The target is a protein from Actinomycetota containing a mycothiol-dependent maleylpyruvate isomerase metal-binding domain, and the sequence here may be just one domain of it. Its site combines helices, short stretches of strand and several proline-bearing loops.

Target sequence: MEQIAERYRRRAGEFERRVAAVAVGDWARPSPCERWTARDVVAHVVDMHRVMLGPVNRDFERGADLLATFRAARSAVEAVLDDPEVAAQQVETPAGSLTVAEHVDQVVSDDLVLHGWDLARATGQDETMDPDDVQRLWRSTTSVPADVMAKYHTPGAFGPGIEVFGPEVAVPADAPLQDRLLGLIGRDPSVRR

Starting minibinder, 83 residues: MKNFKISPLYLFLFLLYIEQVVKKKGAVDGKITVHLSRKGTRFFAEATYINEDGDEKTVYVSVNGFKYEEFKNEDEYEDAFNS

Folding the sequences together gives this model.
């Protein structure tokens, strides 16, 4: 069984390799996230790392470029996950008590996988997601109640300019699970940019 | 300004918090209208519900990583957002 810190490190490593492999001219290319370039995808992932660090009084400095900045964000989250007292702190959530580590796993670690795909698609890299990550994300995403998912699929449901997934993309039920997951989160696995 | 994205599970937990807040205040219908915004590490929401008398009411809440918060009124909410 893969521990939270091990899962984070593997997924962060995969994401970092994709950031490092972006060709100089490709940062401005459109991504599957509407109105976002490849640069914007990475900036969002960095932002969510900062969101999850703020309440535990941890932060990181912007580096010279996005790769350096992501490495700083990664180091800061790894330091939290590797600090047993901070990682094990209990926080109350609407779904029950979770550790800090569990909260990071649910929020930051999943984003690394999904936005890793967005970055790969935007910049012409290998789009393969780890099958175990796909299975975990499928289970967590399909656990969202249907009425909430309908709002996630409806642009503007949470205010002007707010999108979660956007409209669901139809994918055959016998397609690979990765493609079915992508369709469920508003991405078209067949569309190239 | 660019749209912001939020992890679906992070948003789901926030929506569940909002539901719990309005139910404690007497919401009689599951229908809740939510407007999200973000400032720094905080996500904010204005949530509108219908009470037992049929009146439309609004609560003001935020989440900041691991902490959920309800503001006493719109003024305190606006102060927090603009700070």
């Amino acid at each position: 069984m893969e521990q939270i810190a091990e899962r984070y490190r593997r997924r962060a490593g995969e994401f970092e390799r994709r950031v490092a492999a972006v060709a100089v001219g490709d940062w401005a290319r459109p991504s599957p996230c509407e109105r976002w370039t490849a640069r914007d995808v990475v900036a969002h992932v960095v932002d969510m790392h900062r969101v999850m660090l703020g309440p535990v009084n941890r932060d990181f400095e912007r580096g010279a470029d996005l790769l350096a900045t992501f490495r700083a964000a990664r180091s800061a989250v790894e330091a939290v996950l590797d600090d047993p007292e901070v990682a094990a702190q209990q926080v109350e959530t609407p779904a029950g008590s979770l550790t800090v580590a569990e909260h990071v796993d649910q929020v930051v670690s999943d984003d690394l996988v999904l936005h890793g795909w967005d970055l790969a698609r935007a910049t012409g890299q290998d789009e393969t997601m780890d099958p175990d990550d796909v299975q975990r994300l499928w289970r967590s995403t399909t656990s969202v109640p249907a009425d909430v998912m309908a709002k996630y699929h409806t642009p503007g449901a949470f205010g002007p300019g707010i999108e979660v997934f956007g409209p669901e993309v139809a994918v055959p039920a016998d397609a690979p699970l990765q493609d079915r997951l992508l369709g469920l989160i508003g991405r078209d696995p067949s569309v190239r940019r | 300004m660019k749209n912001f994205k939020i992890s679906p599970l992070y948003l789901f937990l926030f929506l569940l918090y909002i539901e719990q807040v309005v139910k404690k205040k007497g919401a009689v219908d599951g229908k809740i209208t939510v407007h999200l915004s973000r400032k720094g590490t905080r996500f904010f929401a204005e949530a509108t519900y219908i009470n037992e008398d049929g009146d439309e009411k609004t609560v003001y809440v935020s989440v900041n990583g691991f902490k959920y918060e309800e503001f006493k009124n719109e003024d305190e909410y606006e102060d927090a957002f603009n700070s």

Every structure and change in binding below is predicted by computation, not measured. Each step mutates the running best binder and is compared with it.

## Step 1: Y10A

True or false: Y10A strengthens predicted binding. False; it gets weaker, and the starting design stays. In the binder's first helix, Tyr10 rests against the target's Met48, Val51 and Val107. Alanine makes no lasting contact, probably because it is too short to reach this hydrophobic patch.

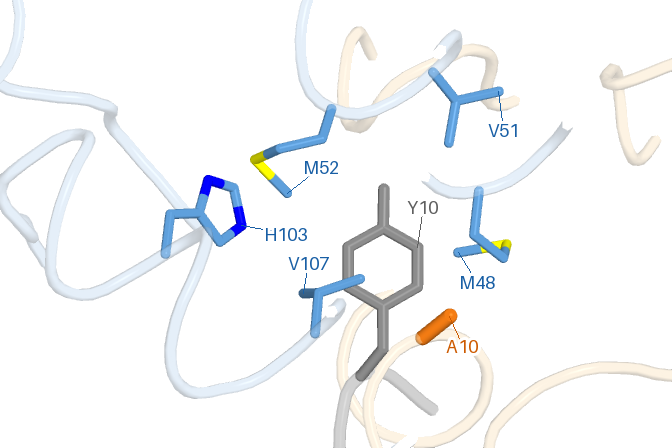
Y10A, with the old side chain gray, the new one orange, and target residues including Met48, Val51 and Val107 blue. Only one of the repeated predictions is pictured each time, with dashes for its possible hydrogen bonds; the description keeps to bonds found in a majority of the models.

## Step 2: L11M

Does L11M make the modelled association less stable? No, stability is about the same, so Leu11 stays. At this helix position, leucine and methionine both lie against the target's Tyr152 and Phe158, suggesting that either nonpolar chain suits these rings.

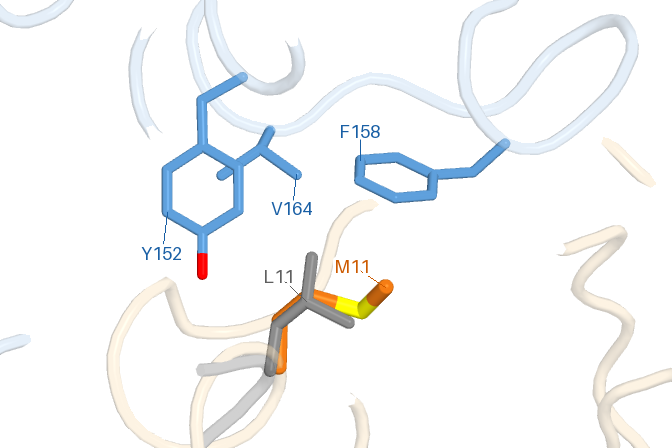
L11M beside target Tyr152, Phe158 and Val164.

## Step 3: L13F

Is the L13F variant expected to bind worse? No, better, and it becomes the running best. The binder's helical Leu13 only grazes the target, whereas phenylalanine settles against target Ala95, His103 and Gln106. The larger ring plausibly fills space that leucine leaves open.

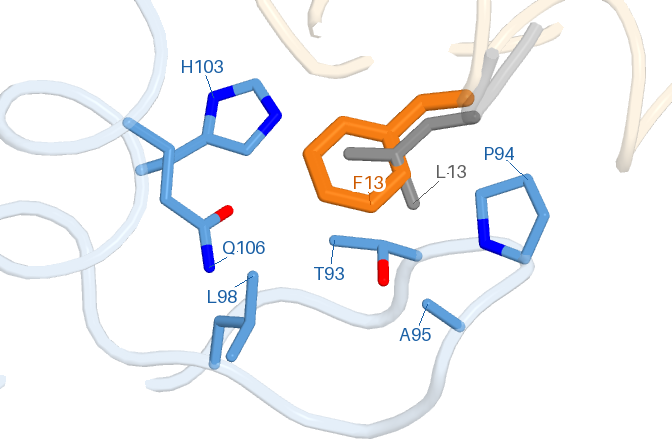
L13F among target Thr93, Pro94, Ala95, Leu98, His103 and Gln106.

## Step 4: V34I and L36F

What is the expected affinity change for V34I with L36F? A decrease, so neither is kept. In the binder's first strand, Val34 and Leu36 both touch the target's Phe158, and Leu36 forms a backbone-to-backbone hydrogen bond with it. Ile34 hardly reaches that ring, while Phe36 loses the bond and meets target Ile162 instead. Extra bulk may dislodge the strand, though the two effects cannot be separated.

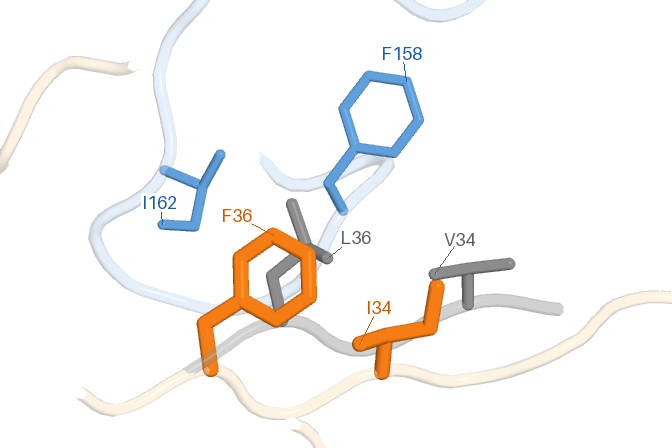
V34I and L36F with target Phe158 and Ile162.

## Step 5: L16M

How would L16M change the modelled interaction? It would weaken it, so Leu16 stays. Both side chains reach from the helix to the target's Pro94 and Ala95, so local contacts do not explain the result. Losses elsewhere may matter, including hydrogen bonds from binder Ser7 to target Asp111 and from the backbone of binder Phe12 to target Tyr152.

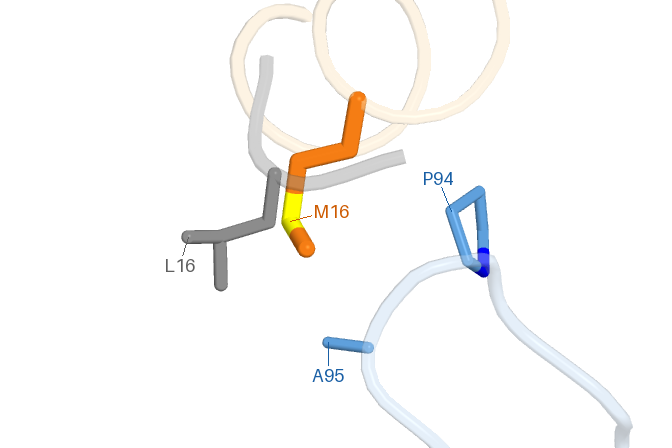
L16M beside target Pro94 and Ala95.

## Step 6: F66S

True or false: F66S strengthens computed binding. True, it improves, and F66S joins L13F in the running best. The binder's loop residue Phe66 touches target Pro55, Val91, Val100 and His103, while serine keeps only Pro55. Meanwhile, binder Phe13 trades target His103 for Thr93. Removing bulk may let the helix settle differently, but the contacts give no clear explanation.

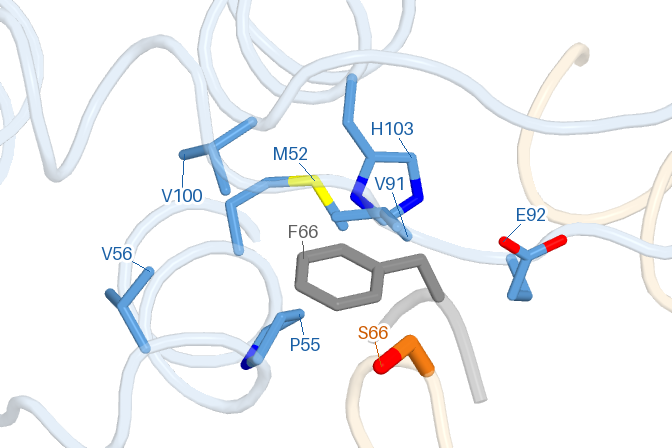
F66S with target residues including Pro55, Val91, Val100 and His103.

## Step 7: I6N and F13K

Do I6N and F13K together make the predicted association less stable? Yes, far less stable, and both are dropped. Beforehand, the binder's loop residue Ile6 just brushes target His44, while Phe13 sits against target Thr93, Pro94, Ala95 and Leu98. The variant cannot be placed reliably, so its contacts are unknown. A charge on that largely nonpolar patch is a likely cause, although I6N may contribute.

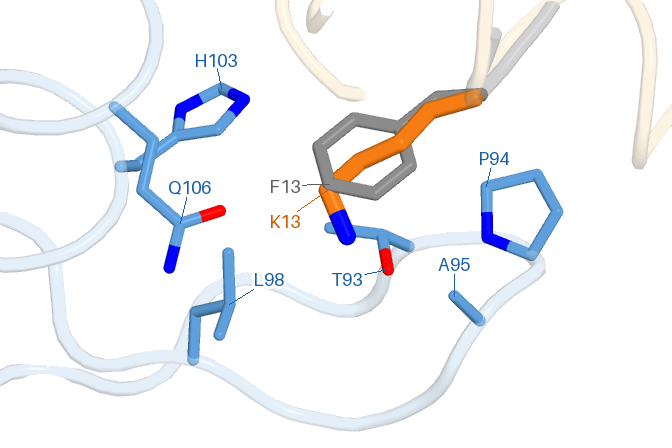
F13K, laid onto the earlier design's pose, near target Thr93, Pro94, Ala95 and Leu98.

## Step 8: M1Q and V34Q

Is the variant with M1Q and V34Q predicted to bind worse? Yes, far worse, so the running best stands. At the binder's tip, Met1 has no regular partner, while Gln1 gains a backbone hydrogen bond to target Arg35. In the strand, Gln34 only skims the target's Phe158, which valine leans on. Losing this hydrophobic contact seems the likelier cause, but neither mutation is tested alone.

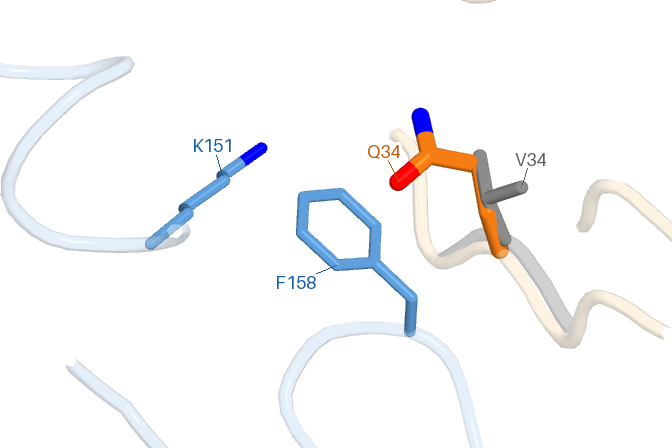
V34Q near target Lys151 and Phe158.

## Step 9: H35R

What affinity change is expected from H35R? None to speak of, and His35 stays. This binder strand position exchanges contact with target Gly159 for a hydrogen bond to the backbone of target Ala157. The gain and loss may roughly cancel.

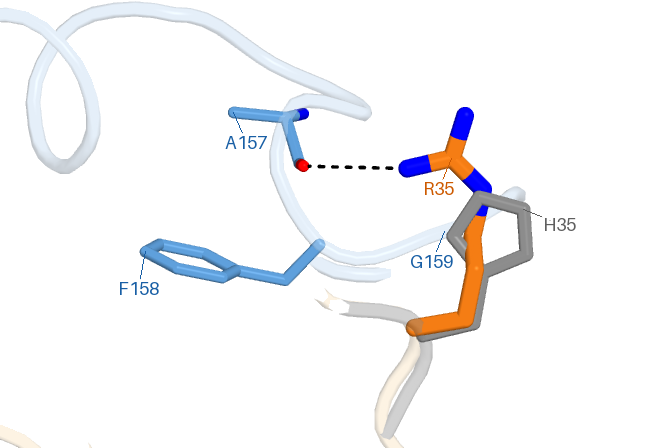
H35R beside target Ala157, Phe158 and Gly159.

## Step 10: R38W

How would R38W change the predicted interaction? It likely wouldn't, so Arg38 remains. On the binder's first strand, arginine forms a salt bridge with target Asp47, whereas tryptophan finds no stable partner. The bridge apparently adds little, as is common where water competes for the charges.

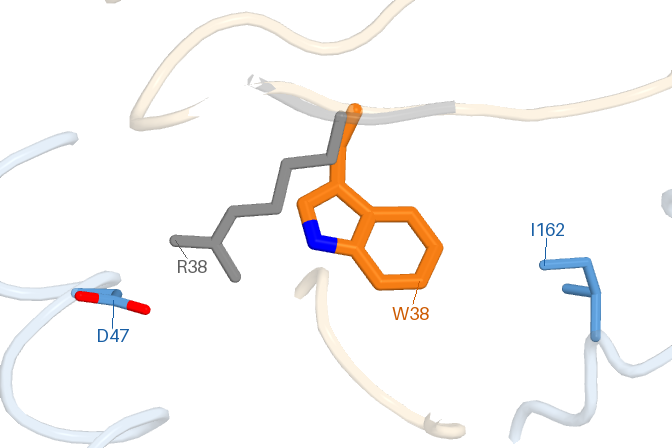
R38W with target Asp47 and Ile162.

## Step 11: M1E

True or false: M1E strengthens modelled binding. False; it is essentially unchanged, and Met1 stays. Neither residue holds a contact with the target. This tolerance at the binder's tip supports, without proving, the inference that V34Q drives the loss in step 8.

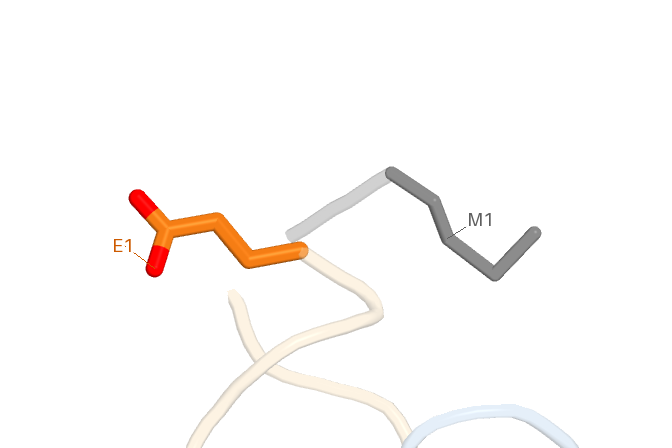
M1E, with the old binder laid onto the new pose and no target residue close enough to draw.

## Step 12: Y17I and S66V

Do Y17I and S66V make the computed association less stable? Yes, much less, and neither is carried forward. In the binder's helix, Ile17 touches target Pro94 as tyrosine does. In the loop, Val66 keeps serine's contact with target Pro55 and adds Val91 and His103, both also touched by the original phenylalanine. The binder shifts, and its Pro8 and Leu11 lose interactions with target Tyr152. Hydrophobic bulk at position 66 may be unfavorable, consistent with step 6, but losing the tyrosine could also be responsible.

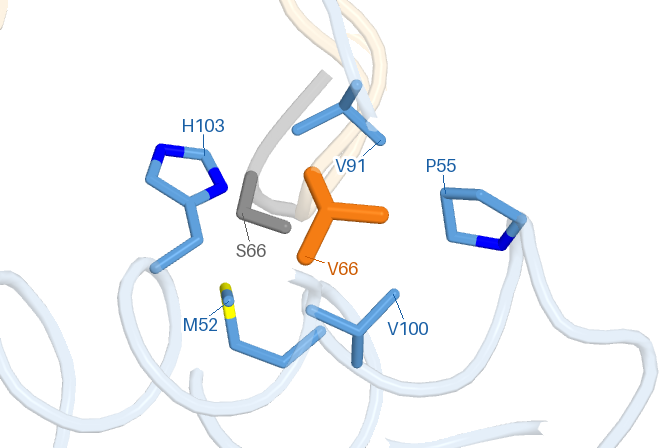
S66V, with the old binder laid onto the new pose, near target Pro55, Val91 and His103.

## Step 13: L9R and S37K

Is the variant with L9R and S37K expected to bind worse? No, better, and both enter the running best. In the binder's helix, Leu9 touches target Gln106, and the longer arginine reaches Val107 as well. At strand position 37, neither serine nor lysine engages the target consistently. The contacts point toward Arg9, but the gain belongs to the pair.

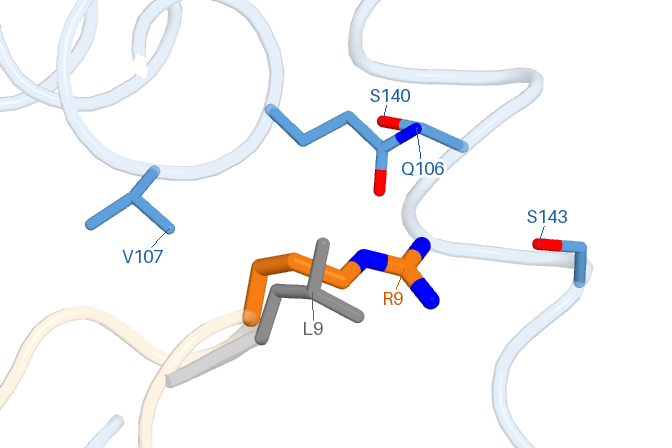
L9R with target Gln106, Val107, Ser140 and Ser143.

## Step 14: L16V

What is the expected affinity change for L16V? Hardly any, so Leu16 is retained. The shorter valine on the binder's helix keeps target Pro94 but loses Ala95. Since methionine keeps both and fares worse, touching Ala95 does not seem decisive here.

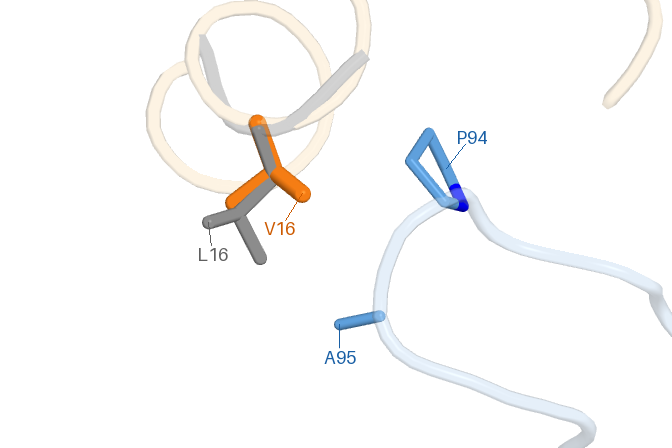
L16V beside target Pro94 and Ala95.

## Step 15: K5F

How would K5F alter the modelled interaction? Probably very little, and Lys5 stays. This binder loop residue lies along target Cys33, Trp36 and His44 and hydrogen-bonds to the backbone of target Glu163 and Val164. Phenylalanine gives up those bonds and His44 but touches Cys33, Trp36 and Glu163, so ring packing may compensate.

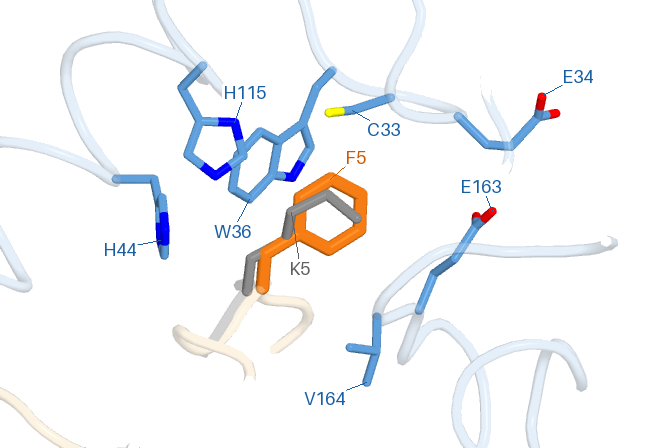
K5F among target residues including Cys33, Trp36, His44, Glu163 and Val164.

## What this target wants

The overall best carries L9R, L13F, S37K and F66S. It has a confidently modelled interface and is predicted to bind far better than the start.

Final sequence: MKNFKISPRYLFFFLLYIEQVVKKKGAVDGKITVHLKRKGTRFFAEATYINEDGDEKTVYVSVNGSKYEEFKNEDEYEDAFNS

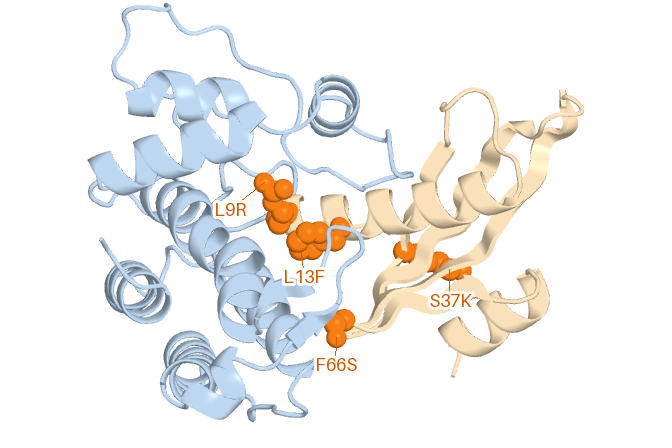
The final complex, with the target pale blue, the binder pale orange, and the side chains changed by L9R, L13F, S37K and F66S as orange spheres.

The predictions favor a binder helix with large aromatic side chains: Tyr10 against the target's Met48, Val51 and Val107, and Phe13 against its Thr93, Ala95 and Leu98. Binder position 11 accepts leucine or methionine, and position 16 leucine or valine. They also favor keeping the binder's aliphatic Val34 and Leu36 on target Phe158, with the backbone hydrogen bond intact, along with a small serine at binder position 66 and the Arg9 and Lys37 pair. Binder positions 1, 5, 35 and 38 tolerate the single mutations tried.

They disfavor alanine at binder position 10 and methionine at 16. On the less certain evidence of paired mutations, they also argue against lysine at 13, larger or polar residues facing target Phe158 from the strand, and Ile17 combined with Val66.